This site asks a binder to handle two kinds of chemistry at once. A polar stretch of strand, ending in an acidic tail, offers backbone hydrogen bonds, while nonpolar side chains beside it offer a surface to cover. The target is a YlmC/YmxH family sporulation protein from Shimazuella, and the binder is a 93-residue minibinder. All structures and effects on binding here are computed, and none has been tested in the lab.

Target sequence: MRWSHFIERECVNMDTGEKLGTFHRSDLVIDPGTGQIKTILLPIGSSIFRRKTAEMSLSWSTIQKIGPELILIQQRSYTTESEG

Starting binder: SLEKELRAARKIKRKVLKKLNLDPSQVPKKFRVTFTLEPGKGFKIKIKHNGIEYDVIATVTKNSDGSKNYHVDITSSKGEKYVMDVTLSESEQ

Here is the predicted structure of the unmutated complex.
Amino acid sequence: MRWSHFIERECVNMDTGEKLGTFHRSDLVIDPGTGQIKTILLPIGSSIFRRKTAEMSLSWSTIQKIGPELILIQQRSYTTESEG
Amino acid sequence: SLEKELRAARKIKRKVLKKLNLDPSQVPKKFRVTFTLEPGKGFKIKIKHNGIEYDVIATVTKNSDGSKNYHVDITSSKGEKYVMDVTLSESEQ
């Protein structure tokens, strides 16, 4: 699957039904030793004109299924790092 | 939305710093927020100041006018405990 197609899918928490949006403008943390993706860094409400930024860390291991329209994750809480 | 909850967390953090008389310039620019997806929960903030960590737990009650009441429990790494209540209007969120 191309990354350009992956980012268009809606991210859904399968335990809660919460929709987290798509992966547009996300970043990847890659383990240089294995070449594996460790983490997706998902921007929260980002605009290039905002002074305060925030991102949510989503471990790649929380992805349970990559479907044709949805990406299912399994997680009951989210940790973010925020400026401000 | 998560963006609205994050704005509320920033406001709660600022009010906690004021209550504890902590200098904001001595607090790291980035801070961690943990959101729970369960109803009636809020968020947890970790504040670091001068080697002391503060665990801030905010639980929320939504009012009929769209404002939110936050009950804020603060525990320091030295065992100090503080409580405050904060109301944020819909426009402040």
């Amino acid at each position: 699957m191309r990354w350009s197609h992956f980012i268009e899918r809606e991210c859904v928490n399968m335990d809660t039904g919460e929709k987290l949006g798509t992966f547009h403008r996300s970043d990847l943390v890659i383990d240089p030793g294995t070449g594996q993706i460790k983490t997706i860094l998902l921007p929260i409400g980002s605009s290039i004109f905002r002074r305060k930024t925030a991102e949510m860390s989503l471990s790649w291991s929380t992805i349970q299924k990559i479907g044709p329209e949805l990406i299912l994750i399994q997680q009951r809480s989210y940790t973010t790092e925020s400026e401000g | 939305s998560l963006e609205k909850e994050l704005r509320a967390a920033r406001k709660i953090k600022r009010k906690v710093l004021k209550k504890l008389n902590l200098d904001p310039s001595q607090v790291p620019k980035k801070f961690r927020v943990t959101f729970t997806l369960e109803p009636g929960k809020g968020f947890k903030i970790k504040i670091k100041h001068n080697g002391i960590e503060y665990d801030v737990i905010a639980t929320v009650t939504k009012n009929s006018d769209g404002s939110k009441n936050y009950h804020v429990d603060i525990t320091s790494s030295k065992g100090e405990k503080y409580v405050m209540d904060v109301t944020l209007s819909e426009s402040e969120q």

At the start, the binder's first strand and flanking loops (K29 to L37) pair with the target's R76 to G84. Its first helix lies against the target's I44, G45 and K52. Edits always refer to the binder, and each mutant is compared with the baseline, the best design so far.

## Mutant 1: helix and strand

With L2I, E3L, K13N and F31V, the design ranks about the same, so the baseline stays. Position 2 trades the target's I44 for E18, M56 and Y78. L3 gives up a salt bridge to the target's R50, N13 lets go of G84, and V31 keeps its backbone bond to S82 but packs less widely. A new salt bridge from binder R32 to target E81 may help offset the losses.

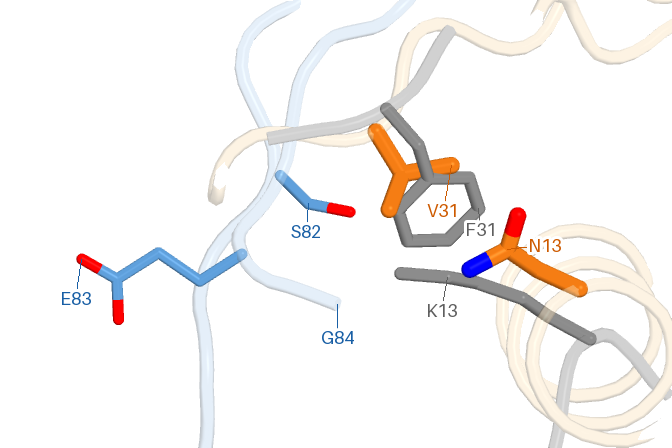
F31V and K13N near the target's S82, E83 and G84, with old side chains in gray, new ones in orange and target residues in blue. Dashes in these pictures mark polar contacts in a single prediction; only those that persist from model to model count as bonds in the text.

## Mutant 2: along the paired strand

K13N, V33P, T34D and L37E together rank worse and are dropped. No reliable pose emerges, so only the old contacts offer clues. V33 forms backbone hydrogen bonds with the target's T80, and proline has no amide hydrogen to donate. L37E also puts a charge where leucine covers the target's T16 and Y78. Either could contribute.

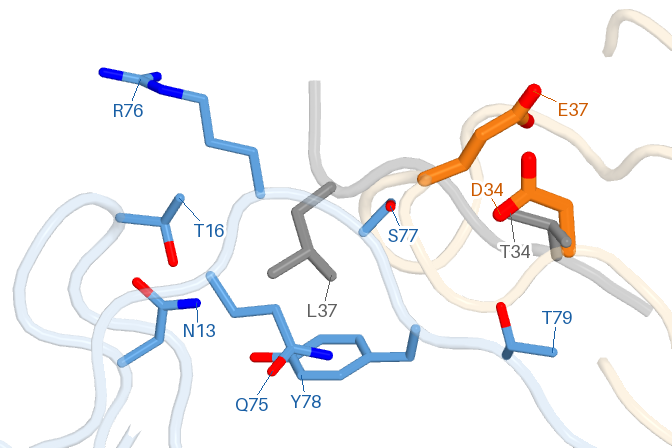
L37E and T34D laid onto the earlier pose, near the target's T16 and Q75 to T79.

## Mutant 3: the helix face and a loop

The combination L2M, E3M, L6I and K29D outperforms the baseline in silico and replaces it. M2 keeps the target's I44 and adds M56 and Y78, while I6 exchanges polar S82 for A54. Broader nonpolar packing plausibly outweighs the lost salt bridge at position 3 and D29's closeness to the target's acidic E83, though no edit can be credited alone.

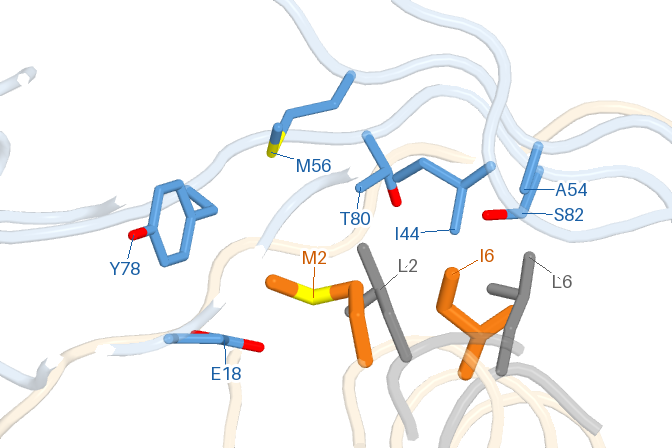
L6I and L2M among the target's I44, A54, M56, Y78 and T80.

## Mutant 4: positions 2 and 6

M2L with I6W ranks worse and is not kept. The model cannot place the complex with confidence. I6 fits against the target's I44 and A54, where an indole ring may be too bulky. Leucine already occupies position 2 in the starting design, making it the less likely cause.

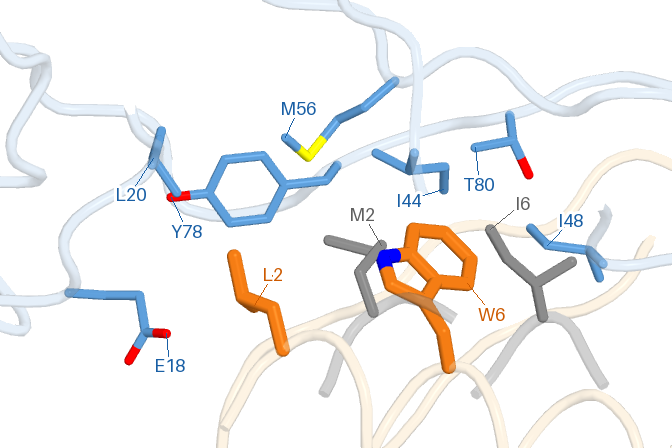
M2L and I6W near the target's L20, I44, I48, M56 and Y78.

## Mutant 5: the first helical turn

M2Y and M3I leave the ranking essentially unchanged, and the baseline holds. Y2 hydrogen-bonds to the target's E18 and packs against L20, M56 and Y78, but leaves I44. I3 rests on the target's G45. Position 2 appears to have room for a ring, with the new contacts roughly balancing the old.

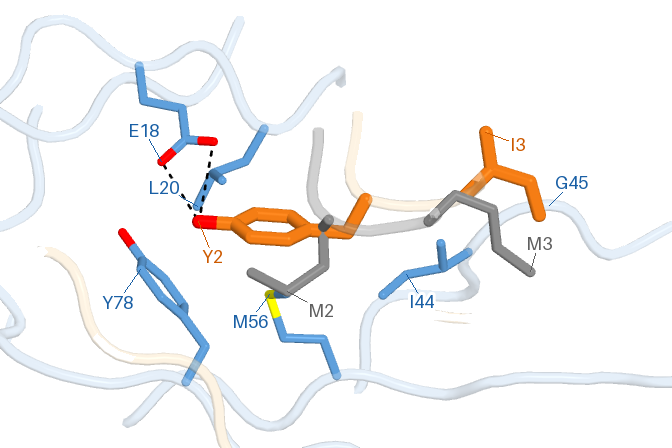
M2Y and M3I beside the target's E18, L20, I44, G45, M56 and Y78.

## Mutant 6: two tyrosines and the helix tip

A mutant carrying M2I, M3L, R10Y and T34Y ranks far worse and is discarded. Its pose is uncertain. I2 and L3 both appear in mutant 1 without a net penalty, which points tentatively to the tyrosines. They replace R10, which hydrogen-bonds to the backbone of the target's E83, and T34, which hydrogen-bonds to T79.

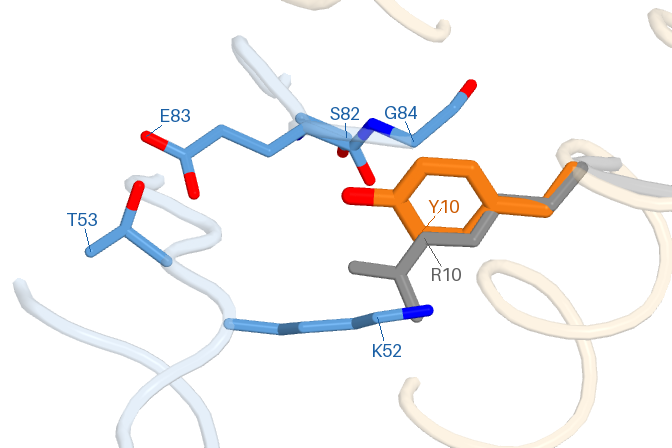
R10Y laid onto the earlier pose, near the target's K52 and S82 to G84.

## Mutant 7: the loop and second strand

D29K plus I45M ranks better and becomes the baseline. K29 keeps the backbone bond to the target's G84 without placing a negative charge beside E83, which plausibly relieves repulsion. Binder I6 gains the target's T80, and R10 regains a hydrogen bond to S82. Position 45 has no steady target contact before or after, so any role it plays is unexplained.

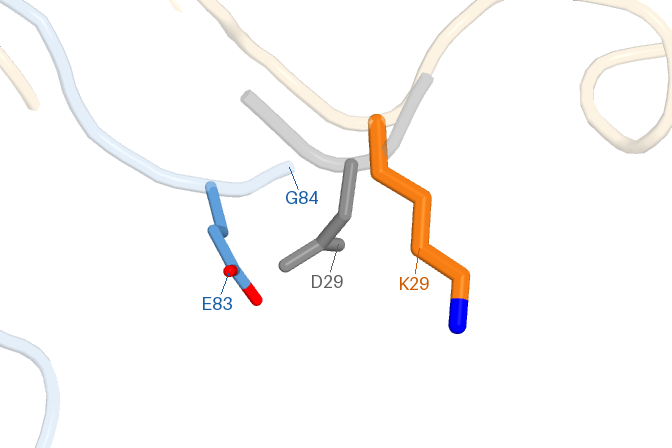
D29K beside the target's E83 and G84.

## Mutant 8: positions 29 and 31

K29D and F31V underperform in silico, leaving the baseline in place. D29 adds a hydrogen bond to the backbone of the target's G84 but again sits near E83. V31 keeps strand pairing with the target's S82 and loses the ring's packing on G84. Both edits are tolerated in earlier combinations, so their cost may depend on context.

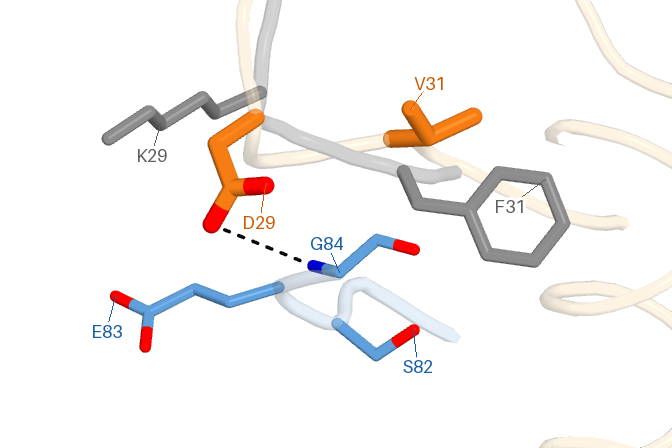
K29D and F31V along the target's S82, E83 and G84.

## Mutant 9: within the helix

The pair I6L and R14P ranks far worse, yields no trustworthy pose and is set aside. R14 has no steady target contact in the baseline, but proline could break the helix that presents the other side chains. I6L also alters a residue packed on the target's T80, so the causes cannot be separated.

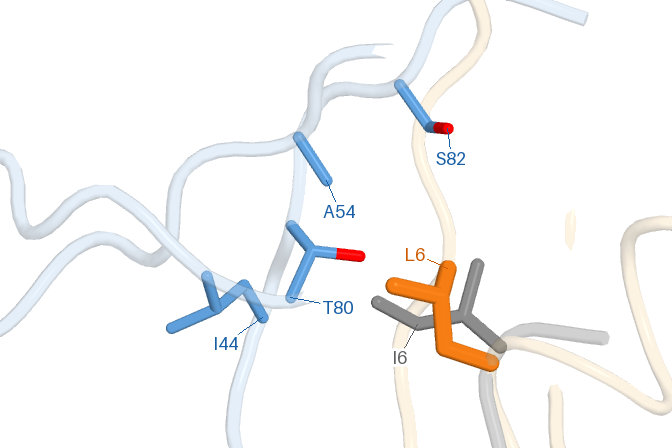
I6L near the target's I44, A54, T80 and S82.

## Mutant 10: position 33

On its own, V33Y ranks far worse and is rejected. The backbone bond to the target's T80 survives and the ring reaches S82, while binder F31 loses its packing on G84. The contacts change little for so large a drop. One inference is that tyrosine crowds a spot suited to compact valine.

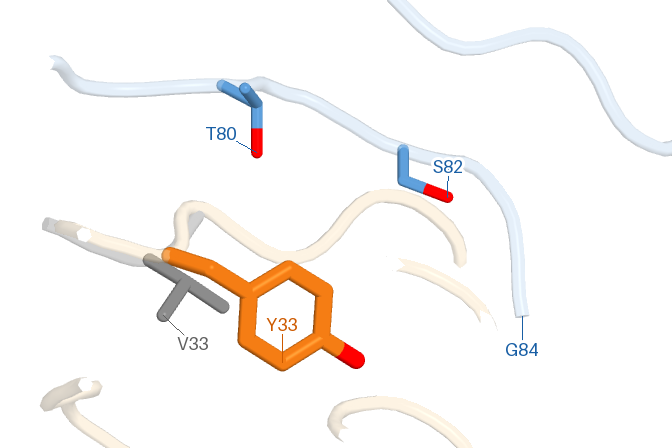
V33Y near the target's T80, S82 and G84.

## Mutant 11: positions 30 and 34

K30T with T34P falls far below the baseline in the ranking and is not carried forward. The binder's placement is unresolved. Threonine cannot reproduce K30's salt bridge with the target's E83. Proline removes the hydroxyl available to the target's T79 and probably distorts the middle of the paired strand.

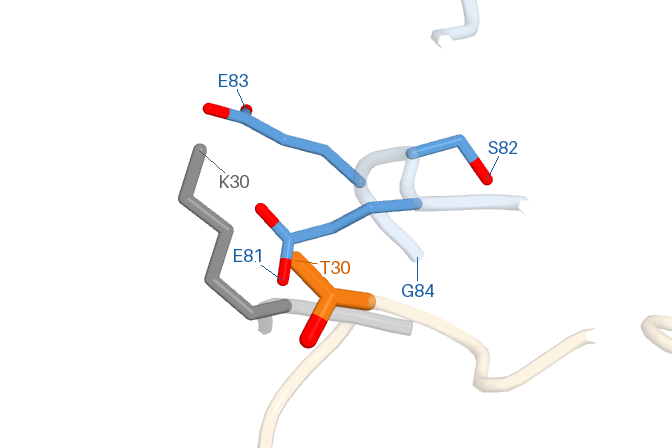
K30T laid onto the earlier pose, beside the target's E81 to G84.

## Mutant 12: both ends of the helix

M2L and K13R outperform the baseline in silico, and both are kept. M2 packs only on the target's I44 in that baseline, whereas L2 covers I44, M56, Y78 and T80 and makes a backbone hydrogen bond to E18. R13 merely grazes the target's G84, losing lysine's hydrogen bond. The contacts suggest leucine as the contributor, but it is not tested alone.

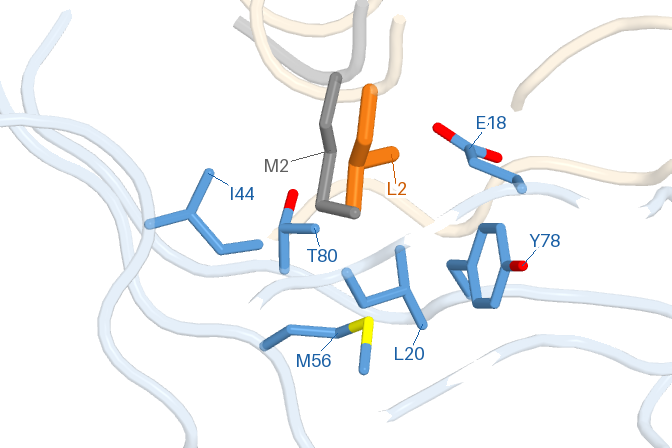
M2L among the target's E18, L20, I44, M56, Y78 and T80.

## Mutant 13: across the binding face

Combining R14L, K30Y, F35Y and P39D gives a design that ranks far worse, so the baseline stands. The binder adopts a different pose. Y30 leaves the target's E81 for V29, I30, D31 and K38. Y35 abandons Y78 and T80 for W3 and L28, and D39 meets the target's N-terminus. These contacts apparently do not make up for the original strand pairing.

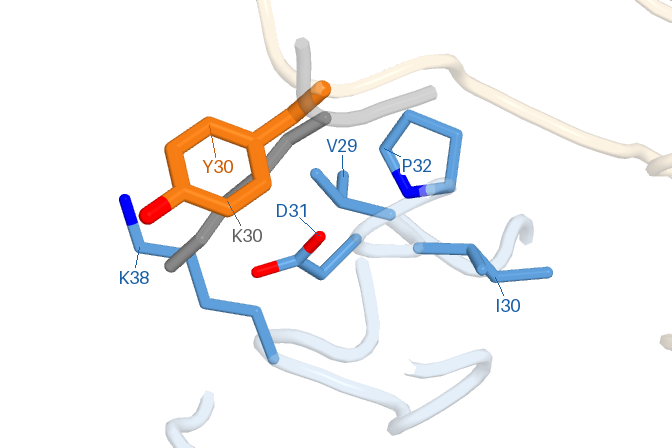
K30Y with the old binder laid onto the new pose, near the target's V29 to P32 and K38.

## Mutant 14: position 3

The single edit M3E ranks better and is adopted. The side chain shifts from the target's I44 to G45, while binder I6 picks up I44 and L2 gains L20. Glutamate may let its neighbors settle more fully, and it generally suits a helix's N-terminal turn. The starting design's salt bridge to the target's R50 does not reappear, so it cannot explain the gain.

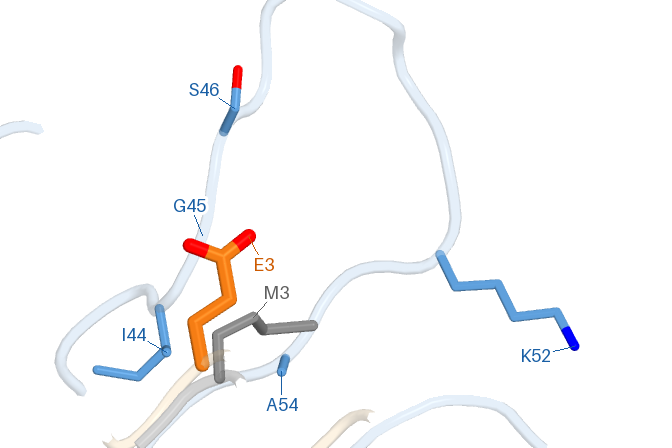
M3E near the target's I44, G45, S46 and K52.

## Mutant 15: positions 6 and 35

I6M and F35I underperform by a wide margin in silico, and neither is retained. M6 trades the target's I44 for S82, and I35 keeps its backbone bond to Y78 but no longer covers T80. Binder L2 also loses T80, and the hydrogen bonds from T34 to target T79 and L37 to target R76 disappear. Poorer packing seems to loosen the neighboring strand.

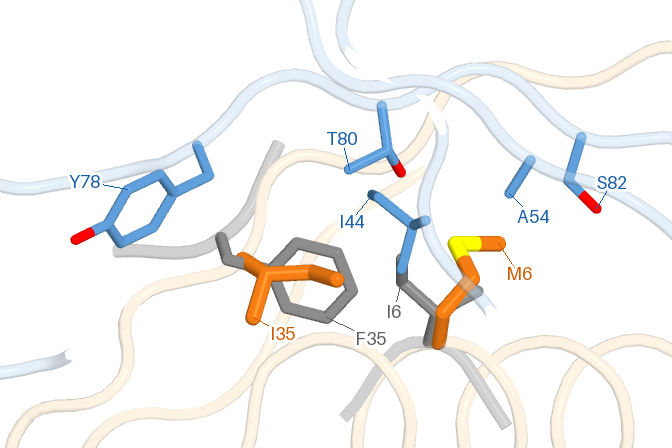
I6M and F35I near the target's I44, A54, Y78, T80 and S82.

## Mutant 16: positions 6 and 33

Though chemically conservative, I6L and V33I rank far worse and are dropped. No dependable pose is found. Both original residues meet the target's T80, so moving a branch point and adding a carbon may spoil a close fit. The starting design accommodates L6, so leucine is not ruled out in itself.

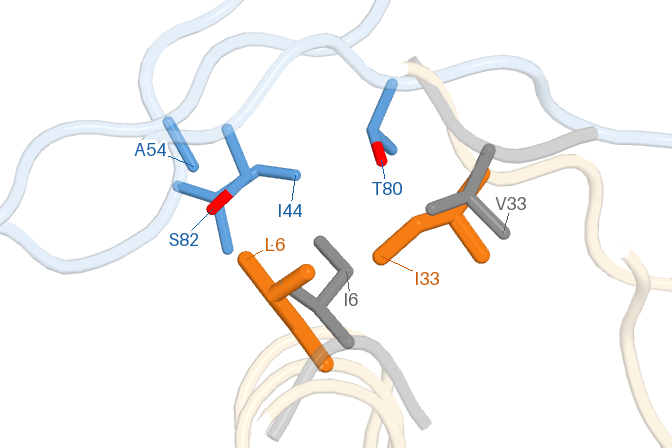
I6L and V33I near the target's I44, A54, T80 and S82.

## Mutant 17: two leucines

With E3L and F31L, the mutant ranks far worse, and the baseline is unchanged. L31 keeps its backbone bond but loses the ring's packing across the target's S82 to G84. L3 moves onto the target's I44 and T53, while binder L2 loses L20 and Y78, and I6 loses A54. Both parts of the interface thin out, and either edit could be responsible.

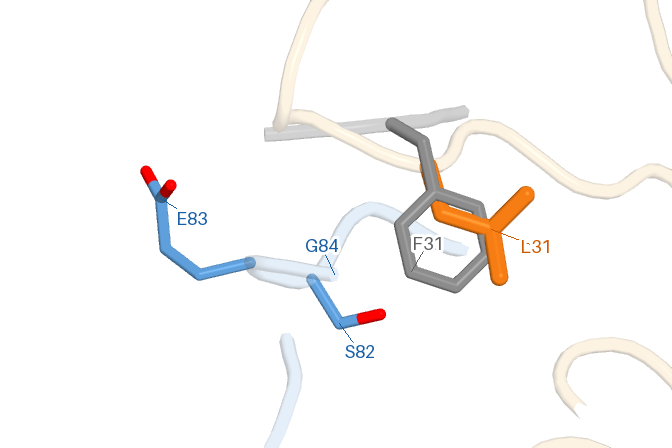
F31L beside the target's S82, E83 and G84.

## Mutant 18: histidine in the helix

E3H alone ranks far worse and is not kept. Glutamate packs on the target's G45, whereas histidine only brushes I44, G45 and R50. Losing the negative charge near the helix's N-terminus may matter, but the contacts do not account for the size of the drop.

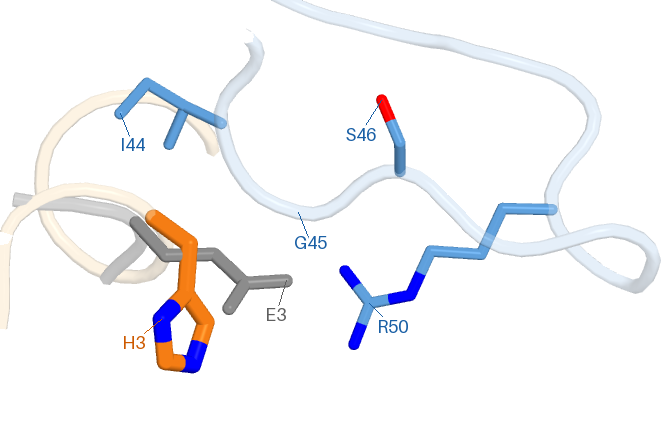
E3H near the target's I44, G45, S46 and R50.

## The resulting design

Mutant 14 is the best overall. It ranks far better than the start and has a confidently predicted interface. Positions 2, 3 and 29 have returned to their original residues, leaving L6I, K13R and I45M as the net edits. Of these, only I6 steadily contacts the target.

Final binder: SLEKEIRAARKIRRKVLKKLNLDPSQVPKKFRVTFTLEPGKGFKMKIKHNGIEYDVIATVTKNSDGSKNYHVDITSSKGEKYVMDVTLSESEQ

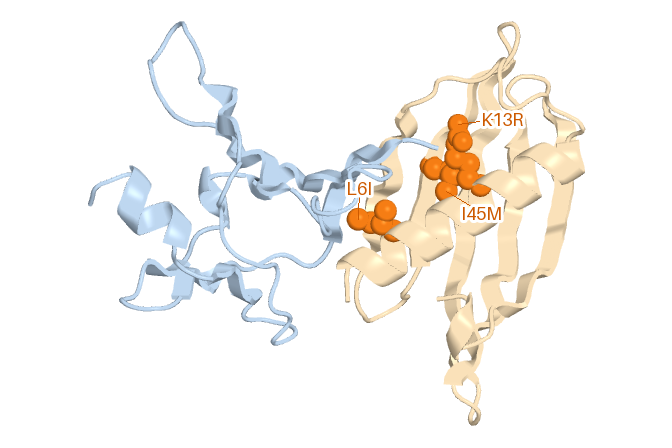
The final complex, with the target in pale blue, the binder in pale orange and side chains that differ from the start as orange spheres.

## What this target wants

The predictions favor a regular strand in which binder positions 29, 31, 33, 35 and 37 pair with the backbone of the target's G84, S82, T80, Y78 and R76. The preferred side chains are phenylalanine at 31 and 35, compact valine at 33 and threonine at 34 to hydrogen-bond with the target's T79. By the acidic tail, the models lean toward lysine at binder positions 29 and 30 and arginine at 10.

On the helix, they favor medium-sized aliphatic residues: L2 over the target's L20, I44, M56 and Y78, and I6 against I44, A54 and T80. Position 2 tolerates several shapes, while position 6 looks more selective. At position 3, glutamate outranks methionine and histidine in direct comparisons.

The predictions argue against prolines in the helix or paired strand, large rings at 6 or 33, smaller side chains at 31 or 35, and an acidic residue at 29. Most of these cautions come from combined edits and are tentative, with only V33Y and E3H ranking far worse on their own.